Binder substitutions against a PilN domain-containing protein

The target is the PilN domain-containing protein from the Pseudomonas syringae group.

Target sequence: IIQDLQGNRPIIGRVFDQLVRTLPEGVYFTDVKMLDNVIAINGMAESNNRVSDLMRNLEASDWLEGPILNEVKASPAPDQTNAFQLTVRQTQPA

Starting binder sequence: MDLDDFDPEDFGLSPREFRRAIQLGTLFFLLIEYLDDDEIEDLIDALRDRFDRPVLRVFRRVVAYYARVTDDPPQRRLYRRVFDVLRRIEAALR

Computed backbone of the complex, before any changes:
Amino acid sequence: IIQDLQGNRPIIGRVFDQLVRTLPEGVYFTDVKMLDNVIAINGMAESNNRVSDLMRNLEASDWLEGPILNEVKASPAPDQTNAFQLTVRQTQPA
Amino acid sequence: MDLDDFDPEDFGLSPREFRRAIQLGTLFFLLIEYLDDDEIEDLIDALRDRFDRPVLRVFRRVVAYYARVTDDPPQRRLYRRVFDVLRRIEAALR
Repeated sequence: IIQDLQGNRPIIGRVFDQLVRTLPEGVYFTDVKMLDNVIAINGMAESNNRVSDLMRNLEASDWLEGPILNEVKASPAPDQTNAFQLTVRQTQPA
Repeated sequence: MDLDDFDPEDFGLSPREFRRAIQLGTLFFLLIEYLDDDEIEDLIDALRDRFDRPVLRVFRRVVAYYARVTDDPPQRRLYRRVFDVLRRIEAALR
């Protein structure tokens, strides 16, 4: 476990890069929580189509797996911004 | 993220580039809670290769803004720490 703290910690640069690759235009994260390989994300999107794009990108990623969209809540503003909550796991390559 | 006070022209970015910079800066901001100082430096070094210097400047301005406005002392210390790391990286790039 001690060696895990030094050698097995997720490289946050890789987590950032993986999330950047999946993040479509018009989607913004508002909170990210990480525990082990599980990433819990809250965010805002310009439309439900943008949330669907994000979910497809997460499912297609070689580095992330098992995305689950837990909640989508419509914003009351005329911009129709939607709040969402999802979880996804970081894939462990070999 | 409340960035209405920031003008893309002040950073030499198109509106699309600016929105992408804000999107990525917000993601970085959310991830820094999980980092020690060494990990923050590693993340910022990874960002150098993925972002133009104007984008990194937006990044630093966002962090500086939140360091000034937060009411939460632990968050304020975290944001100031990140600001100092970004200053060092920007200085090294010159």

Every structure and binding outcome here is a computational prediction, and none comes from an assay.

What follows from changing the starting binder's glutamine 23 to arginine and tyrosine 34 to aspartate?

Result: Predicted binding is reduced, and the starting design remains the incumbent, the best so far. Gln23, in the binder's first helix, hydrogen-bonds to the target backbone at Pro24 and Val27, while the binder's loop residue Tyr34 bonds to it at Val32 and Met34. The candidate cannot be placed reliably, so disruption of these bonds is only an inference.

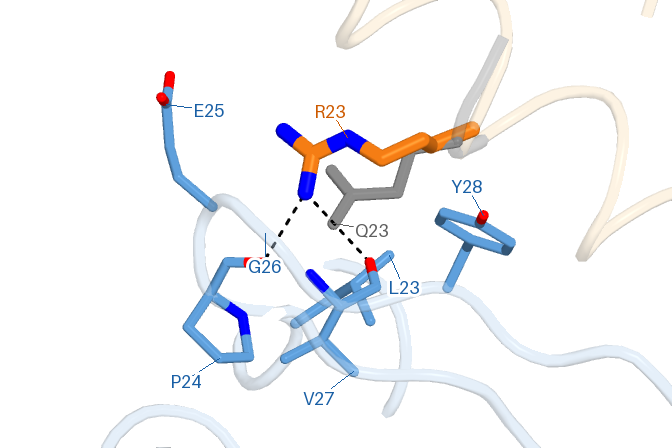
Glutamine 23 to arginine near target Pro24 and Val27, with the old side chain gray, the new one orange and target residues blue. In every panel, a dashed line is a polar contact in that particular model; the text goes by what most predictions agree on, which may be fewer bonds.

How does the binder fare with arginine 19 to proline, leucine 31 to glutamate and leucine 47 to tyrosine?

Result: It is far inferior by the score, with no dependable pose. In the incumbent, Arg19 forms a salt bridge with target Glu25, and both leucines touch target Phe16. Proline may distort the first helix, and glutamate brings charge to a nonpolar patch, but their effects cannot be separated from the tyrosine's.

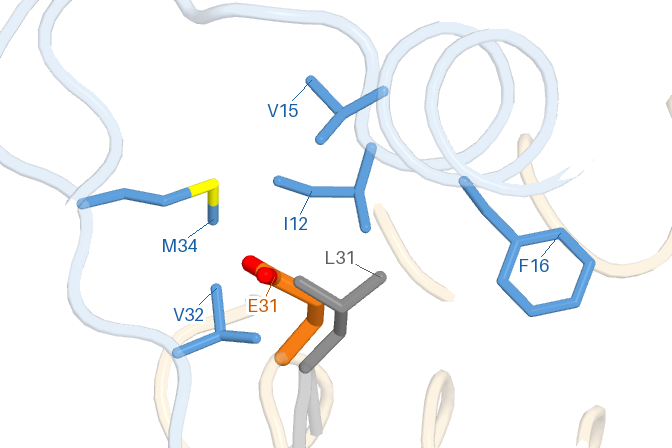
Leucine 31 to glutamate, overlaid on the earlier pose, near target Phe16, Val32 and Met34.

What is the effect of threonine 26 to glutamate, leucine 30 to histidine and arginine 50 to glutamine?

Result: The set is computed to be unfavorable, and its placement is uncertain. Binder Thr26 only grazes target Phe29, whereas Leu30 lies along the target strand from Phe29 to Val32. Glutamine in the second helix cannot reproduce Arg50's salt bridge to target Asp17, which may contribute.

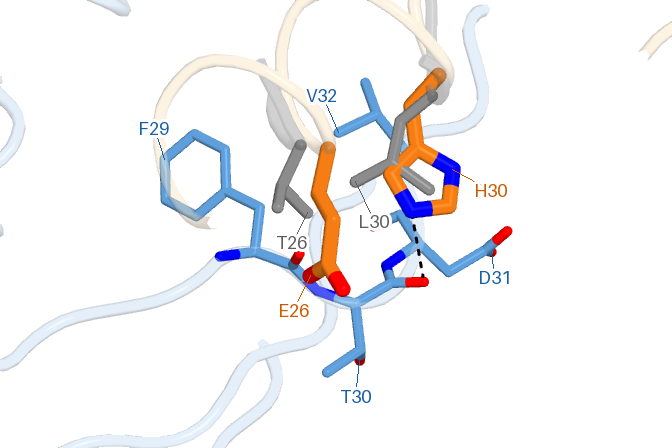
Leucine 30 to histidine and threonine 26 to glutamate beside target Phe29 through Val32.

What happens with glutamine 23 to arginine, leucine 30 to alanine and tyrosine 34 to aspartate?

Result: This candidate is inferior by the score. It repeats the first pair of substitutions and also shortens the binder side chain lying along the target strand. No reliable pose emerges, and alanine's own effect is unresolved.

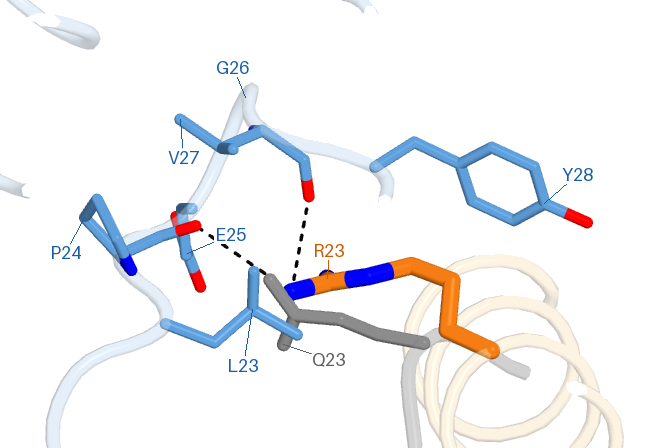
Glutamine 23 to arginine beside target Leu23 through Tyr28.

How do arginine 20 to tyrosine, leucine 35 to histidine and leucine 43 to methionine compare with the incumbent?

Result: Predicted binding is reduced, and the position on the target becomes doubtful. Binder Arg20 hydrogen-bonds to the target backbone at Val20 and Leu23, an arrangement tyrosine probably cannot copy. Binder Leu35 and Leu43 also supply nonpolar contact, with target Ile12 and Phe16 respectively, so the cause is ambiguous.

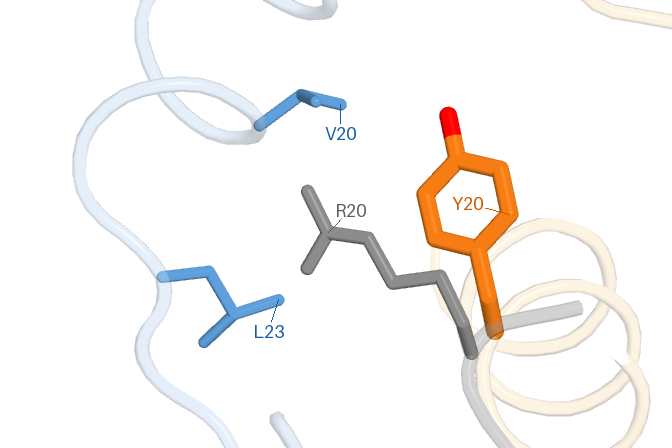
Arginine 20 to tyrosine, overlaid on the earlier pose, near target Val20 and Leu23.

What comes of glutamine 23 to arginine, tyrosine 34 to aspartate and leucine 43 to valine?

Result: The combination is computed to be unfavorable and yields no trustworthy pose. Valine shortens a second-helix side chain facing target Phe16. The other two substitutions already lowered the score without it, so little is learned about valine.

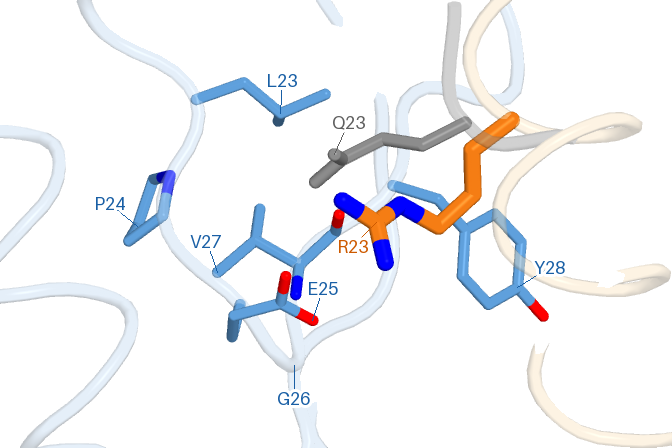
Glutamine 23 to arginine near target Pro24, Val27 and Tyr28.

What if the substitutions are just glutamine 23 to arginine and leucine 30 to alanine?

Result: The candidate is inferior by the score and has no settled position. Binder Tyr34 is intact, so its removal is not required for a decline. Suspicion falls on losing Gln23, whose amide can both donate and accept backbone hydrogen bonds, though alanine may contribute.

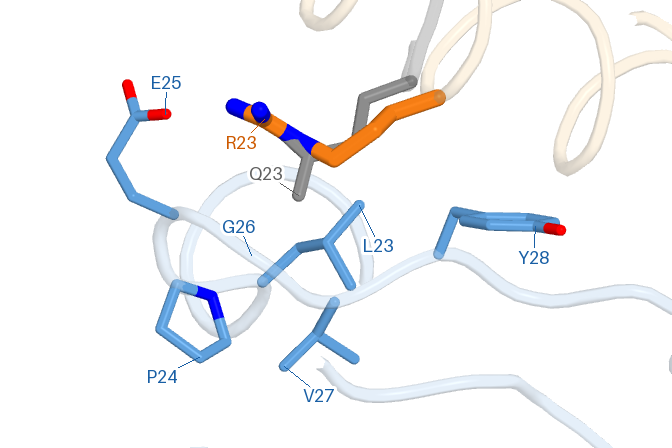
Glutamine 23 to arginine alongside target Leu23, Pro24 and Val27.

What do leucine 27 to phenylalanine and leucine 47 to phenylalanine do?

Result: They reduce predicted binding and leave the pose uncertain. Binder Leu27, in the first helix, nestles among target Phe16, Leu19, Val20 and Phe29, and Leu47 reaches the same Phe16 from the second helix. Both replacements remain hydrophobic, which suggests a problem of size or shape.

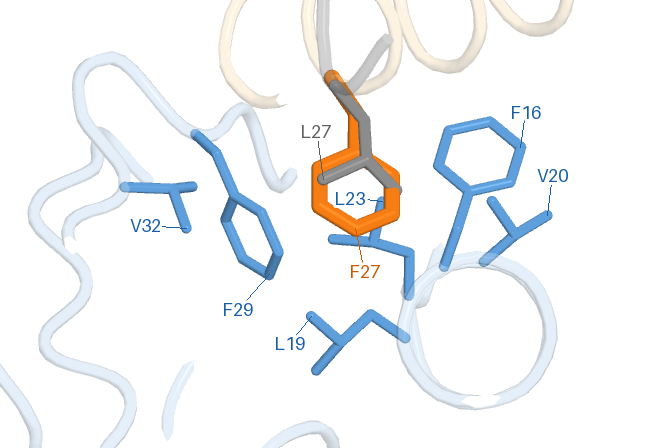
Leucine 27 to phenylalanine among target Phe16, Leu19, Val20 and Phe29.

Where do leucine 27 to lysine and glutamate 39 to alanine leave the binder?

Result: Predicted binding is greatly reduced, with no credible placement. Lysine would put a charge into Leu27's hydrophobic pocket, while alanine removes the salt bridge from binder Glu39, in the second helix, to target Arg9. Either could be costly.

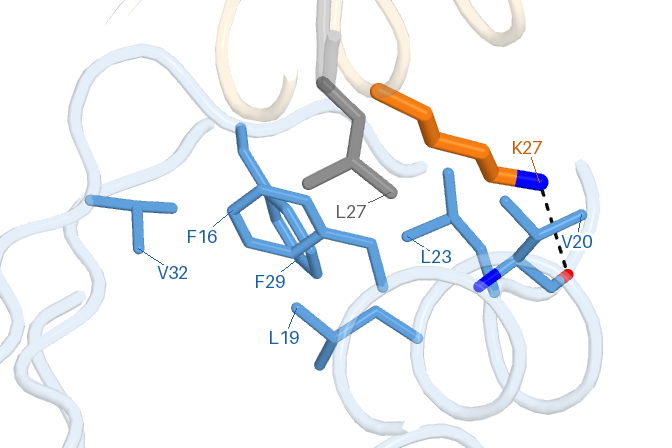
Leucine 27 to lysine among target Phe16, Leu19, Val20 and Phe29.

What is the outcome of leucine 43 to valine with alanine 46 to valine?

Result: Predicted binding is improved, and this candidate becomes the incumbent. In the binder's second helix, Val43 keeps leucine's contact with target Phe16. Ala46 had no consistent partner, but Val46 reaches target Phe16 and Asp17. The pair probably fits around the aromatic ring more closely, though neither valine is tested alone.

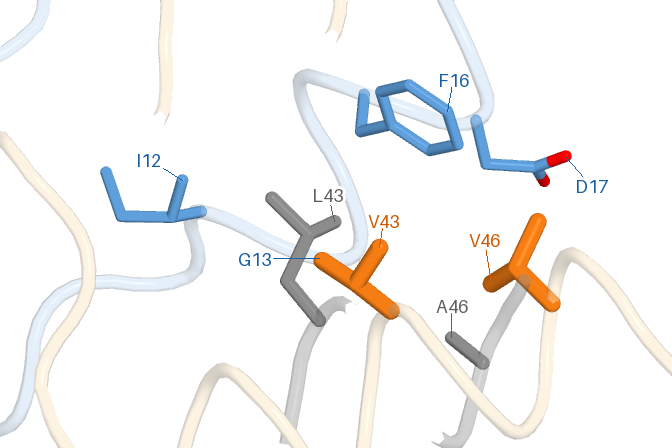
Alanine 46 to valine and leucine 43 to valine near target Phe16 and Asp17.

How does this incumbent respond to glutamine 23 to lysine and aspartate 38 to asparagine?

Result: The pair is computed to be unfavorable. Binder Lys23 merely brushes target Gly26, Val27 and Tyr28, without glutamine's backbone bonds, and binder Arg20 loses its bonds to target Val20 and Leu23 too. Binder position 38, in the second helix, has no lasting contact either way, making lysine the likelier cause.

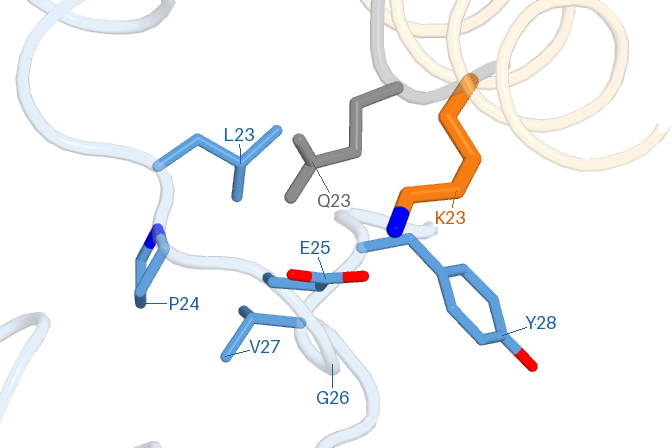
Glutamine 23 to lysine near target Gly26, Val27 and Tyr28.

What changes with threonine 26 to arginine, leucine 30 to alanine and aspartate 52 to serine?

Result: Predicted binding is essentially unchanged, and the incumbent stays. Binder Arg26 reaches target Tyr28, while Ala30 retains only target Asp31 of leucine's partners. Binder Leu31 gains contact with target Met34, but Tyr34 loses its bond to target Val32. The binder's loop position 52 stays out of contact. Gains and losses may cancel.

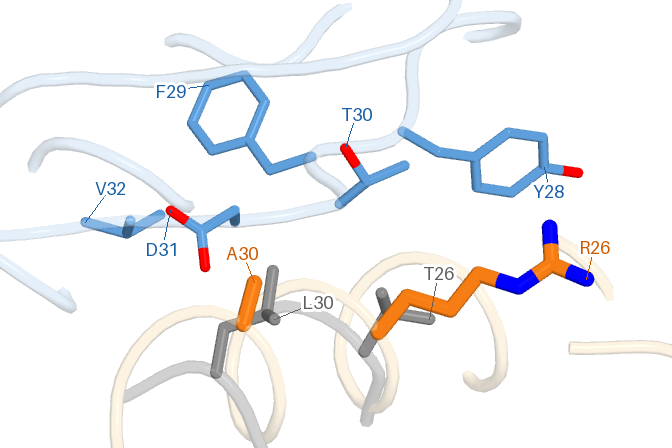
Leucine 30 to alanine and threonine 26 to arginine beside target Tyr28 through Val32.

How do arginine 20 to phenylalanine and phenylalanine 28 to serine perform?

Result: The candidate is far inferior by the score and cannot be positioned with confidence. Phenylalanine has no side-chain donor to replace Arg20's hydrogen bonds, and serine removes a first-helix ring that rests against target Phe16. A polar anchor and a hydrophobic one are plausibly lost together.

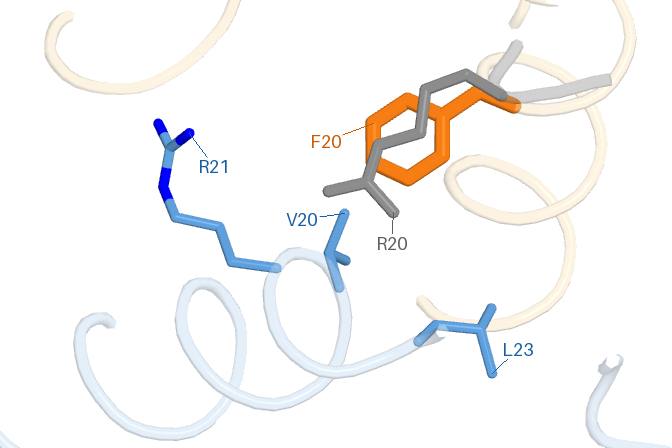
Arginine 20 to phenylalanine near target Val20, Arg21 and Leu23.

What about arginine 20 to phenylalanine with threonine 26 to serine?

Result: Predicted binding is reduced. Binder Phe20 only skims target Leu23, without arginine's backbone bonds, and Ser26 loses threonine's faint contact with target Phe29. Binder Tyr34 also loses its bond to target Val32, and Val46 its contact with target Phe16. The milder decline than in the previous candidate suggests that binder Phe28 matters.

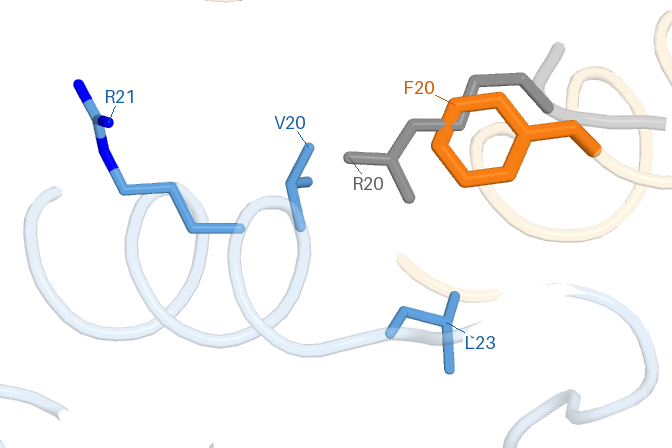
Arginine 20 to phenylalanine beside target Val20 and Leu23.

What does the score make of glutamine 23 to arginine with aspartate 42 to glutamine?

Result: The pair is inferior to the incumbent. Binder Arg23 still touches target Leu23 and Tyr28 and gains a salt bridge to target Glu25, while Gln42, in the second helix, newly bonds to the target backbone at Ile12 and Gly13. However, the backbone bonds of binder Gln23 and Arg20 disappear, as they did with lysine. They appear to be worth more than the new contacts.

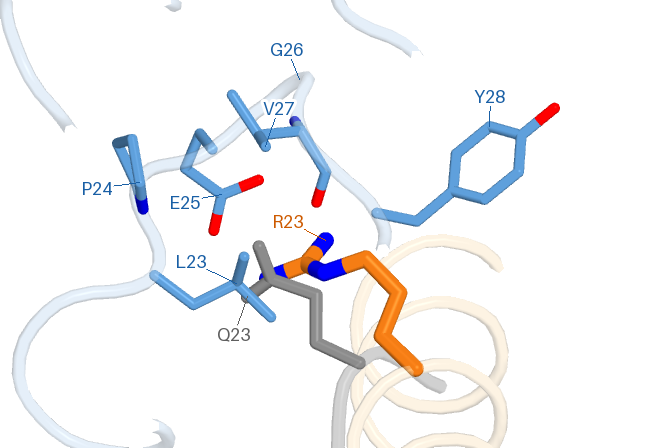
Glutamine 23 to arginine near target Leu23, Glu25 and Tyr28.

What follows from arginine 19 to histidine, threonine 26 to leucine and leucine 27 to tyrosine?

Result: These first-helix substitutions are computed to be strongly unfavorable, with no reliable pose. Histidine is unlikely to maintain Arg19's salt bridge to target Glu25, and leucine adds bulk beside target Phe29. Tyrosine may be too large and polar for Leu27's pocket, though its effect is not isolated.

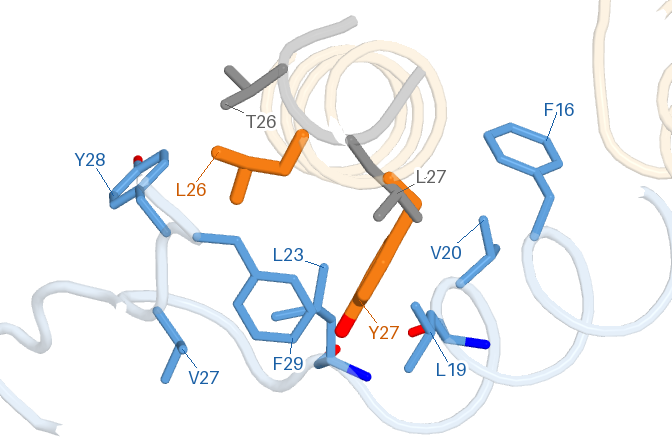
Leucine 27 to tyrosine and threonine 26 to leucine, overlaid on the earlier pose, near target Phe16, Tyr28 and Phe29.

How does the binder take arginine 20 to isoleucine, leucine 27 to tyrosine and leucine 47 to alanine?

Result: Predicted binding is sharply reduced, and the pose is unresolved. Isoleucine cannot supply Arg20's hydrogen bonds, and alanine offers less surface to target Phe16. Both candidates with binder Tyr27 fare very poorly, consistent with a pocket that prefers leucine.

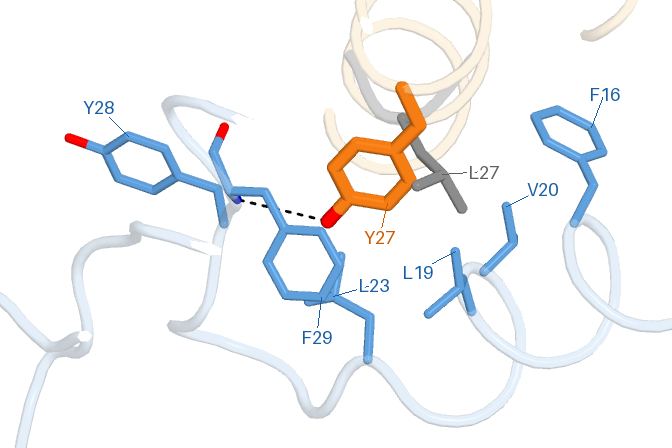
Leucine 27 to tyrosine among target Phe16, Leu19, Val20 and Phe29.

What is the effect of threonine 26 to arginine, isoleucine 32 to proline and leucine 47 to threonine?

Result: The candidate is superior by the score and becomes the incumbent. Binder Arg26 lies against target Tyr28, and the loop's Pro32 meets target Arg9 and Ile12, where isoleucine had no stable contact. Thr47 keeps only marginal contact with target Phe16.

The surrounding interface also shifts. Binder Leu30 gains a backbone-to-backbone hydrogen bond with target Ile2, Leu27 reaches target Leu23, and Gln23 exchanges target Tyr28 for Glu25. Binder Arg20 and Leu24 lose their links to target Val20. Proline may hold the loop in a useful shape, but the credit belongs to the three substitutions jointly.

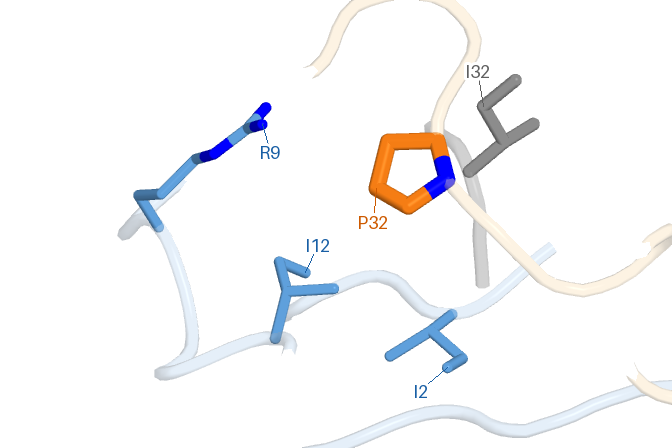
Isoleucine 32 to proline near target Ile2, Arg9 and Ile12.

What comes of aspartate 42 to glutamine, proline 54 to alanine and threonine 70 to glutamate?

Result: Predicted binding is improved, and all three substitutions are kept. Binder Asp42 scarcely reached target Gly13, whereas the longer, neutral Gln42 rests against it and hydrogen-bonds to its backbone. Binder positions 54, in the third helix, and 70, in a loop, have no persistent target contact before or after. Glutamine is the most direct explanation, although indirect effects of the other two remain possible.

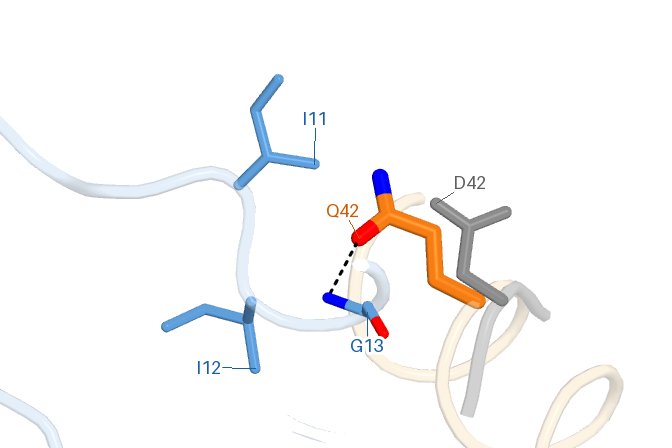
Aspartate 42 to glutamine near target Ile11, Ile12 and Gly13.

This candidate is the best overall, far superior to the start by the score and with a confidently predicted interface. It carries binder Arg26, Pro32, Gln42, Val43, Val46, Thr47, Ala54 and Glu70.

Final binder sequence: MDLDDFDPEDFGLSPREFRRAIQLGRLFFLLPEYLDDDEIEQVIDVTRDRFDRAVLRVFRRVVAYYARVEDDPPQRRLYRRVFDVLRRIEAALR

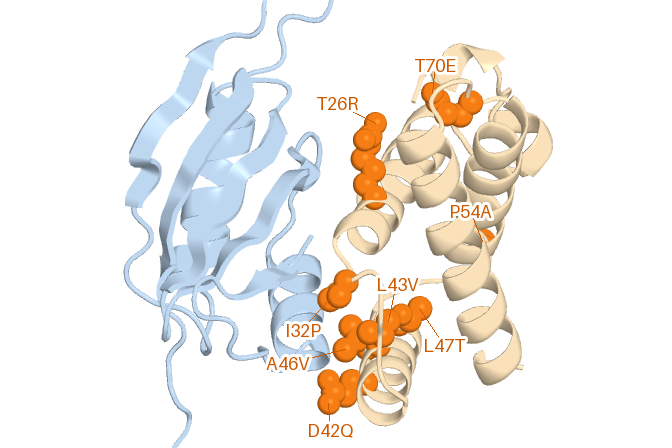
The final complex, with the target pale blue, the binder pale orange and side chains that differ from the start as orange spheres.

The predictions favor a fitted hydrophobic surface around target Phe16 and Val20, supplied by binder Leu27, Phe28, Leu31, Val43, Val46 and Phe51. Leucine appears to suit position 27, since every candidate with an aromatic or charged residue there is inferior. Binder position 47, by contrast, can accommodate threonine.

Around this core, the predictions favor side chains that hydrogen-bond to the target backbone: binder Gln23 to target Pro24 and Val27, Arg20 to target Leu23, and Gln42 to target Gly13. Binder Arg26 covers target Tyr28, Leu30 pairs with target Ile2, and Pro32 sits against target Arg9 and Ile12. The final model also has salt bridges from binder Arg16, Glu39 and Arg50 to target Glu25, Arg9 and Asp17, respectively.

Although the substitutions were tested only in combination, the predictions argue against replacing binder Arg20 with an aromatic or aliphatic residue, crowding or charging the Leu27 pocket, or exchanging Gln23 for a long positive side chain, even when that gains a salt bridge.